Engineer: The target is the SSB domain of single-stranded DNA-binding protein 1 from Staphylococcus aureus, with this sequence: MLNRVVLVGRLTKDPEYRTTPSGVSVATFTLAVNRTFTNAQGEREADFINCVVFRRQADNVNNYLSKGSLAGVDGRLQSRNYENQEGRRVFVTEVVCDSVQFLE

The starting binder is this nanobody: QVQLVESGGGLVQAGGSLRLSCAASGFTSSIIAMGWYRQAPGKEREFVAAILWINDSTYYADSVKGRFTISRDNAKNTVYLQMNSLKPEDTAVYYCAVERFAATPSFEIELYWGQGTQVTVSS

In silico complex, binder last:
């Protein structure tokens, strides 16, 4: 089925990085993606998009990106959910990156 | 809840082959990788092979590269370990494992184990 996401934005904070017990590198980060328009107050709002990336690209993200870095991502949306401590189901939608480009 | 059932273990002579399988049930989203670990008597459990769920990339311990092949059957939620050219040092209990994101807003990683299947390689 059709599922493709391409974004350019700036990291809101340093990436989080983990290596699984099997040795798979995982990095997560949030991109601030400016909207193409301004609101009634003349301000350009952003969407905050959660991204996850695996393997060598995760290592590169961890080594070379930080808060404020400009990056491009190419990937797809993936949904997961879990039950929090209060018994409520929480849904998370993330971009799973096929590639991450460092744009500065 | 995730349940893992291994099969295919047994006794085999050195140089022989075995194929292990692991069926996952209760599977939900958030799986990062499935794979195999092994534990010989008196040793710590060690990584053998894993397959990344999102794109089928495979990973192997150096001691098994070229002899073992991990694969999966998406239609059955099953992971296989084809073990060729078996050596006595491959003797161990083999455990299927699942790595997933924890059920929290953090992306902590949880590891789930099967009950294990014995592989014995005689000379």
């Amino acid at each position: 089925m059709l599922n493709r996401v391409v974004l350019v934005g700036r990291l809101t904070k340093d990436p989080e990085y983990r290596t699984t017990p099997s040795g798979v590198s995982v990095a997560t980060f949030t991109l601030a993606v400016n909207r193409t328009f301004t609101n009634a107050q003349g301000e350009r709002e952003a969407d905050f998009i959660n991204c996850v990336v695996f393997r060598r690209q995760a290592d590169n993200v961890n080594n070379y990106l930080s808060k404020g870095s400009l990056a491009g991502v190419d990937g797809r949306l993936q949904s997961r959910n879990y039950e929090n401590q209060e018994g409520r189901r929480v849904f998370v939608t993330e971009v799973v990156c096929d590639s991450v480009q460092f744009l500065e | 809840q995730v349940q893992l059932v291994e099969s295919g273990g047994g006794l085999v002579q050195a140089g022989g082959s075995l194929r292990l399988s692991c069926a996952a049930s209760g599977f939900t989203s958030s799986i990062i990788a499935m794979g195999w670990y092994r534990q010989a008597p008196g040793k710590e459990r060690e990584f053998v092979a894993a397959i990344l769920w999102i794109n089928d990339s495979t990973y192997y311990a150096d001691s098994v590269k070229g002899r073992f092949t991990i694969s999966r059957d998406n239609a059955k939620n099953t992971v296989y370990l084809q073990m060729n050219s078996l050596k006595p040092e491959d003797t161990a209990v083999y455990y299927c494992a699942v790595e997933r994101f924890a059920a929290t807003p953090s992306f902590e990683i949880e590891l789930y184990w099967g009950q294990g299947t014995q592989v014995t390689v005689s000379s």

How does it sit?

Analyst: All structures and changes in binding here are predictions, with no measurement behind them. Numbering runs sequentially along each chain, without an antibody scheme.

The nanobody lies across the target's strands and the loop holding Pro21 and Ser22. Binder CDR3 Glu99 hydrogen-bonds to target Thr20 and Ser22, and framework Tyr37 and Phe47 meet the same loop. The rest of CDR3 spreads from target Arg18 to Tyr82. CDR2 gathers around target Phe54 and Arg55, while CDR1 reaches Phe54 and Arg80.

Engineer: Each step changes the binder and is compared with the reference, the best design so far. What does L111Y do in CDR3?

Analyst: It is expected to hurt. Leu111 rests against target Pro21, but with tyrosine the complex cannot be placed reliably. The ring may be too bulky there, though no trustworthy contacts confirm that.

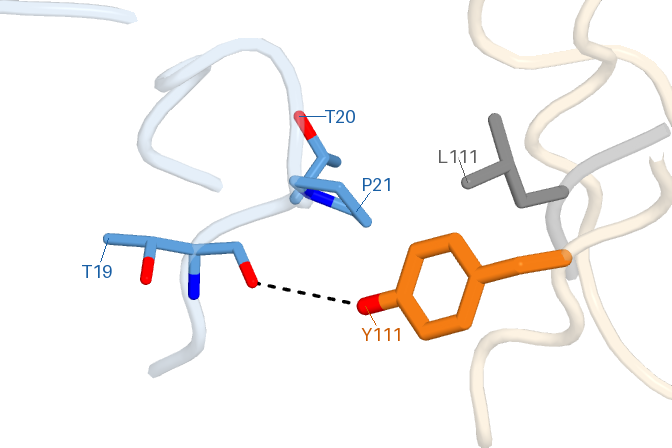
L111Y near target Thr19, Thr20 and Pro21, with the old side chain gray, the new one orange and target residues blue. Throughout, dashed lines are the polar contacts of just the one model drawn; the text goes by what most predictions agree on, which may be fewer bonds.

Engineer: What about F107N, also in CDR3?

Analyst: Predicted binding is essentially unchanged. Phe107 lies against target Thr28, whereas asparagine hydrogen-bonds to target Arg80. One contact seems to pay for the other, and the reference stays.

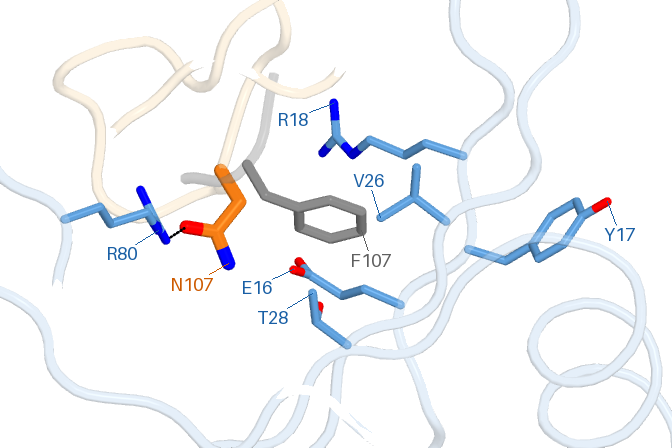
F107N among target Glu16, Arg18, Thr28 and Arg80.

Engineer: And L52P in CDR2?

Analyst: That is predicted to destabilize the complex. Binder Leu52 nestles against target Phe54 and Arg55, and the proline variant has no dependable pose. Proline shortens the side chain and restricts the backbone, and either could be responsible.

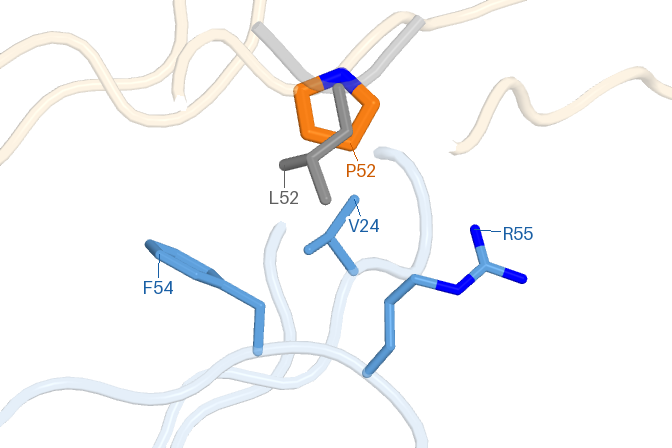
L52P beside target Val24, Phe54 and Arg55.

Engineer: How does P105G fare in CDR3?

Analyst: It is expected to help, and becomes the reference. Pro105 leans on target Tyr82, while glycine only grazes that area. The gains are next door: binder Ala103 gives up Tyr82 for a backbone-to-backbone hydrogen bond with target Glu83. Binder Ser106 takes over against Tyr82, and its backbone bonds to target Arg80. Glycine's flexibility probably lets the loop settle along this strand.

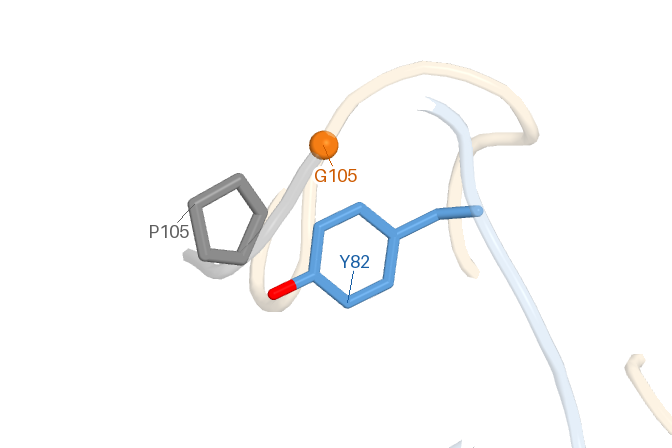
P105G near target Tyr82, with the old binder overlaid on the new pose.

Engineer: Next door, what does T104R do?

Analyst: It is predicted to be neutral, so threonine stays. Thr104 only brushes target Tyr82 and Glu83, and arginine forms a salt bridge with Glu83. The charges match, but shedding water and immobilizing a long side chain may cancel the gain.

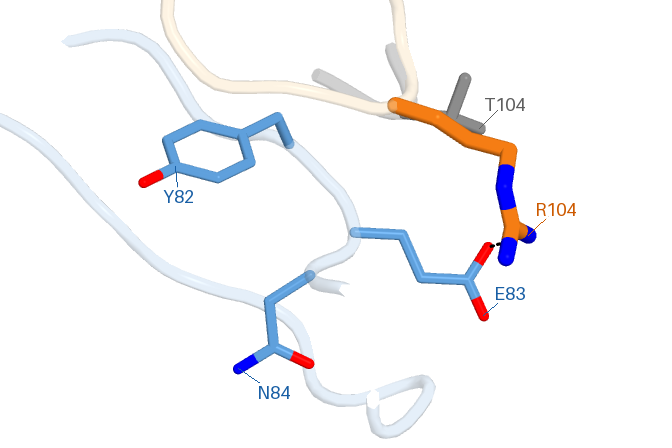
T104R beside target Tyr82, Glu83 and Asn84.

Engineer: And F101Y, in the same loop?

Analyst: The change is expected to hurt. Phe101 sits against target Val26 and Arg80, and adding a hydroxyl leaves the pose uncertain. The site may lack room or a partner for that polar group, but this is only an inference.

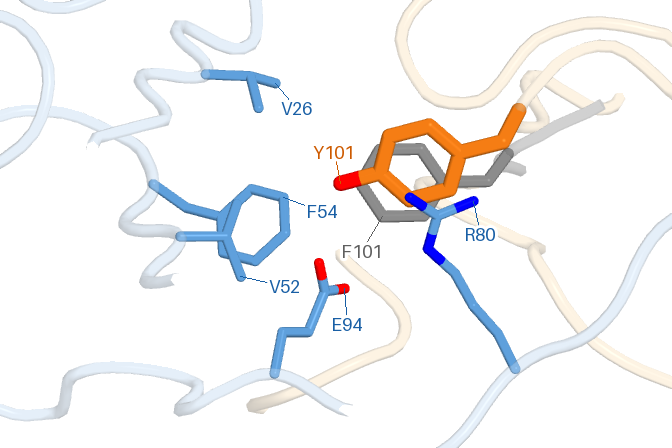
F101Y among target Val26, Val52, Phe54, Arg80 and Glu94.

Engineer: What does F107N do with Gly105 in place?

Analyst: Here it is predicted to stabilize the complex, and it is carried forward. In this reference, Phe107 touches target Glu16 and Thr28. Asparagine hydrogen-bonds to both and to target Arg80, while its backbone bonds to target Arg18. An amide can donate and accept hydrogen bonds, which suits this polar patch. The same change was neutral beside Pro105, so the glycine apparently lets the loop present it better.

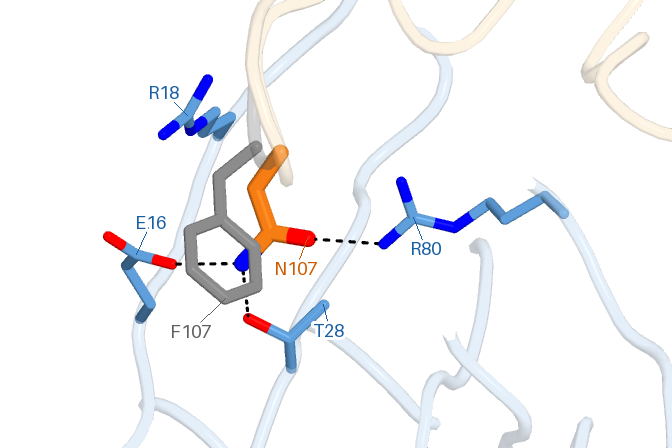
F107N with target Glu16, Arg18, Thr28 and Arg80.

Engineer: How about L111N?

Analyst: No real shift in binding is expected. Asparagine keeps leucine's contact with target Pro21. Nearby, binder Glu108 gains a salt bridge to target Arg18, Ile109 reaches target Val26, and Asn107 settles against target Thr28 but loses its backbone bond to Arg18. The site tolerates a polar residue of similar size, and leucine stays.

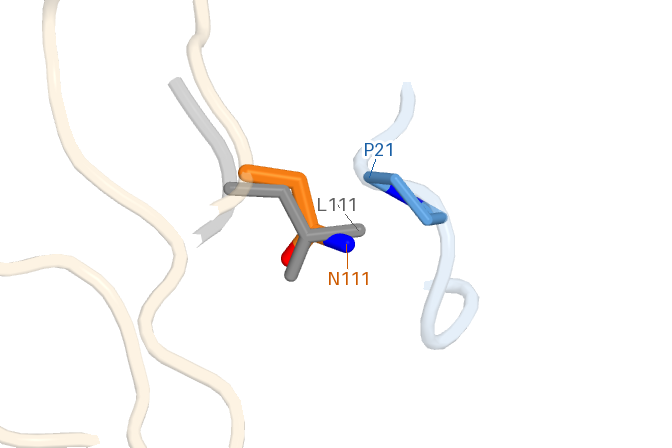
L111N next to target Pro21.

Engineer: What happens with T104S?

Analyst: It is predicted to destabilize the complex. Both residues merely skim target Tyr82 and Glu83, so the contacts do not explain the loss.

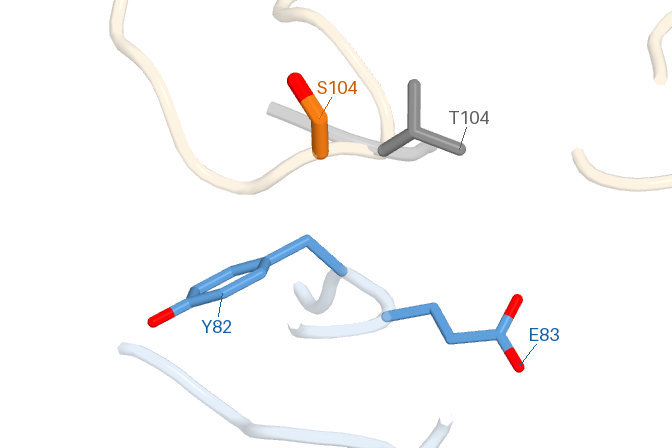
T104S near target Tyr82 and Glu83.

Engineer: Back in CDR2, what of I54A?

Analyst: This one is expected to help, and joins the reference. Binder Ile54 touches target Phe54 and Val96. Alanine lets go of Val96, keeps Phe54 and gains a hydrogen bond from its backbone to target Arg76. Binder Asn107 also gains close contact with target Thr28. The smaller side chain plausibly lets the CDR2 backbone approach the arginine.

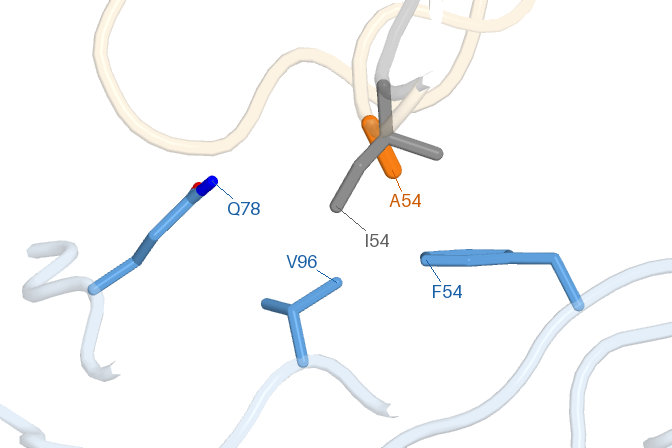
I54A beside target Phe54, Gln78 and Val96.

Engineer: And Y59F, further along CDR2?

Analyst: Predicted binding holds about level, so tyrosine remains. Phenylalanine loses the hydrogen bond to target Ser22 but still covers Ser22, Val24 and Arg55. Binder Asn107 also drops its backbone bond to target Arg18. The ring seems to matter more than its hydroxyl.

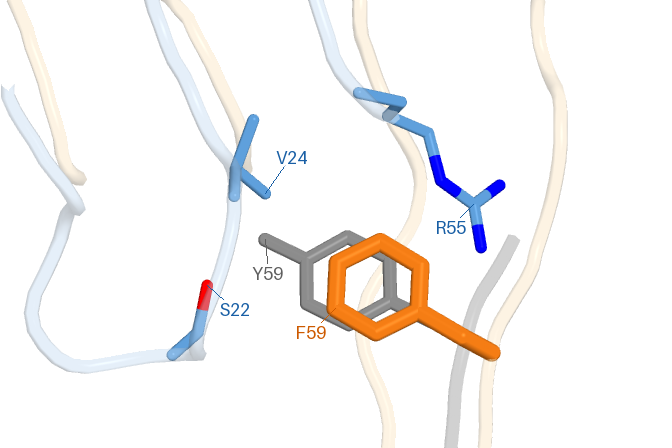
Y59F against target Ser22, Val24 and Arg55.

Engineer: What does F101D bring?

Analyst: It is expected to hurt badly. Aspartate forms a salt bridge with target Arg18 but abandons the ring's contacts with target Val26 and Arg80. Binder Asn107 shifts onto Arg18, losing its hold on target Thr28 and Arg80. A charge pair appears to be a poor substitute for covering this partly nonpolar surface.

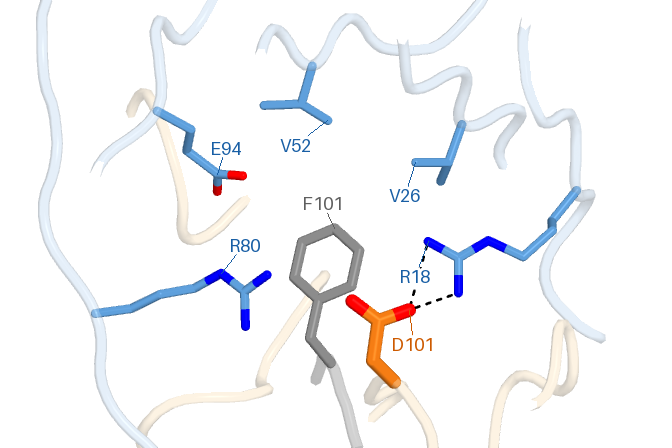
F101D among target Arg18, Val26, Val52, Arg80 and Glu94.

Engineer: How does N107S compare?

Analyst: It is predicted to make little difference, and asparagine is kept. Serine gives up target Glu16, Thr28 and Arg80, retains the backbone bond to target Arg18 and adds a side-chain bond to it. This patch seems to offer small polar residues more than one workable arrangement.

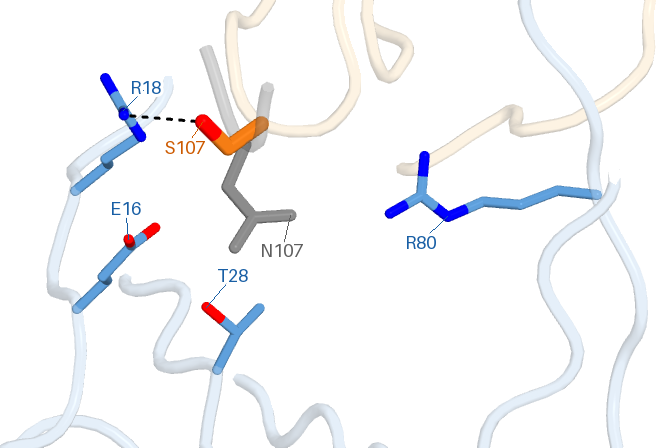
N107S with target Glu16, Arg18, Thr28 and Arg80.

Engineer: And L111I?

Analyst: Isoleucine is predicted to stabilize the complex, giving a new reference. Like leucine, it rests on target Pro21, so the contacts leave the gain unexplained. Its branching near the backbone might fit the proline better or steady the base of CDR3.

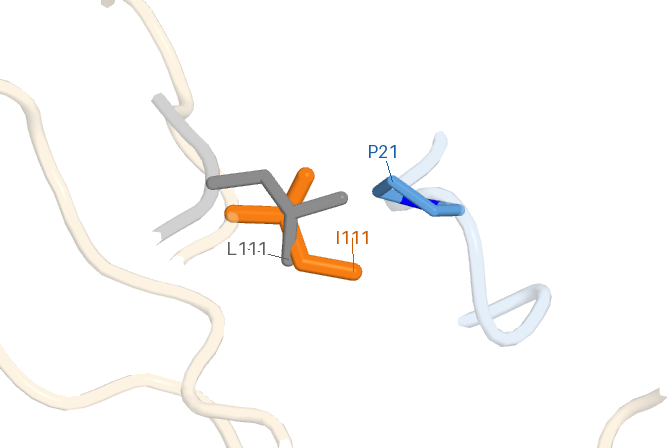
L111I next to target Pro21.

Engineer: What is the effect of L52H?

Analyst: It is predicted to destabilize the complex severely. Leucine's fit against target Phe54 and Arg55 gives way to a pose too uncertain to interpret. A flat, polar ring may be a poor match where a flexible hydrocarbon fits.

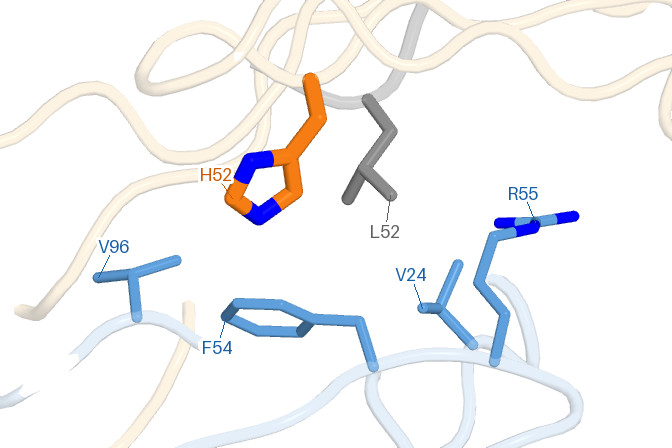
L52H near target Val24, Phe54, Arg55 and Val96.

Engineer: What about T104Y?

Analyst: Tyrosine is expected to hurt. Threonine brushes target Tyr82 and Glu83, and the ring only skims Glu83. In CDR1, binder Phe27 gains contact with target Asn81, while Ser29 loses a hydrogen bond to the backbone of target Ser79. The added bulk finds no real partner, though the cause of the loss is unclear.

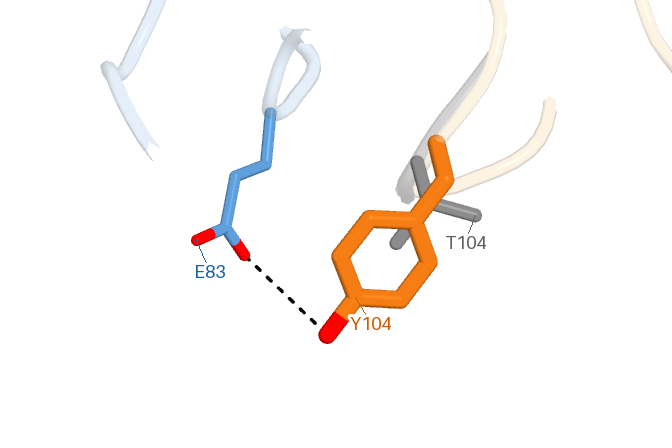
T104Y beside target Glu83.

Engineer: And L52S?

Analyst: That is expected to hurt a great deal. Serine loses target Phe54 and hardly reaches Arg55. Binder Ile32 picks up target Val24, but binder Ser29, Tyr37 and Ala54 lose contacts with target Ser79, Ser22 and Arg76, respectively. Together with proline and histidine, this suggests that leucine's shape and nonpolar bulk help seat the whole nanobody.

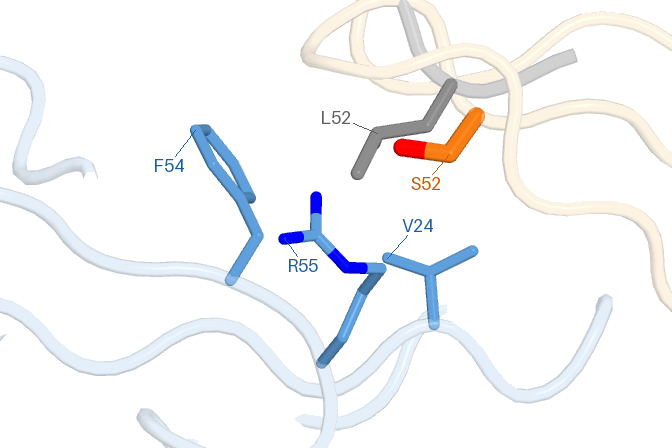
L52S near target Val24, Phe54 and Arg55.

Engineer: How does F101I do?

Analyst: It is predicted to destabilize the complex strongly. Isoleucine loses target Val26 and makes only glancing contact with target Val52 and Arg80. The backbone bonds from binder Ala54 to target Arg76 and binder Ser106 to Arg80 disappear, as does binder Tyr59's contact with target Arg55. Being hydrophobic is apparently not enough. With tyrosine and aspartate also disfavored, the site seems to need a flat, wholly nonpolar ring.

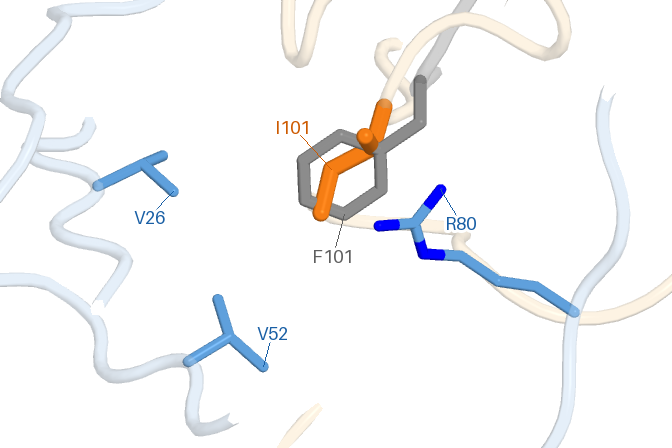
F101I among target Val26, Val52 and Arg80.

Engineer: What does S30G do in CDR1?

Analyst: It is expected to help, and is carried forward. Ser30 grazes target Arg80 and Asn81, and glycine only Arg80. Binder Phe27 now lies against Asn81, and binder Ser29 moves its hydrogen bond from the backbone of target Ser79 to that of Asn81. Glycine may free CDR1 to make this shift. The Phe27 contact also appears with T104Y, so it is unlikely to be the whole reason.

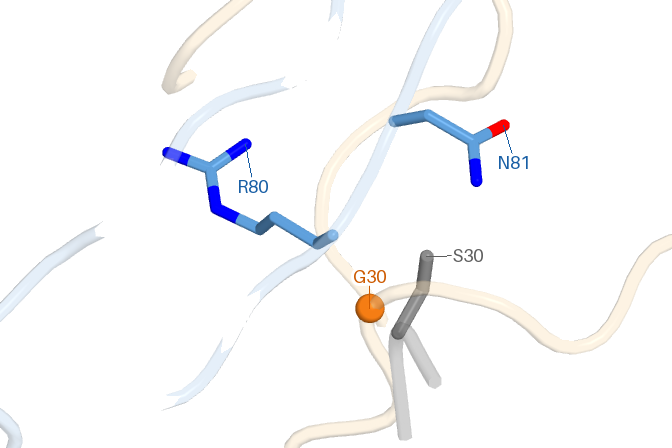
S30G beside target Arg80 and Asn81.

Engineer: Which design comes out best overall?

Analyst: The one combining S30G, I54A, P105G, F107N and L111I. It is predicted to bind far better than the start, with a confidently modelled interface. Its sequence is: QVQLVESGGGLVQAGGSLRLSCAASGFTSGIIAMGWYRQAPGKEREFVAAILWANDSTYYADSVKGRFTISRDNAKNTVYLQMNSLKPEDTAVYYCAVERFAATGSNEIEIYWGQGTQVTVSS

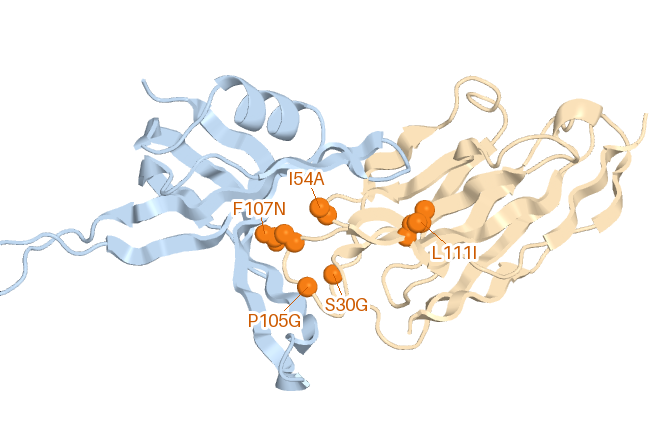
The whole final complex, with the target pale blue, the binder pale orange and side chains that differ from the start as orange spheres.

Engineer: So what does this target want from a binder?

Analyst: The predictions favor two nonpolar anchors: binder Leu52 against target Phe54 and Arg55, and binder Phe101 against target Val26 and Arg80. Every replacement tried at either is expected to hurt.

Around the target's Pro21 and Ser22 loop, they favor a medium-sized side chain at binder position 111, preferably isoleucine, and accept either tyrosine or phenylalanine at 59. Binder Glu99 and Tyr37 hydrogen-bond to that loop in the final model, though their importance is untested. The polar patch of target Glu16, Arg18, Thr28 and Arg80 suits asparagine or serine at binder position 107, with Gly105 in place.

Elsewhere, they favor small residues: glycine at binder positions 30 and 105 and alanine at 54. These seem to let the loops hydrogen-bond to target Asn81, Arg80, Glu83 and Arg76. They argue against tyrosine at binder position 111, serine or tyrosine at 104, and giving up an anchor for a salt bridge.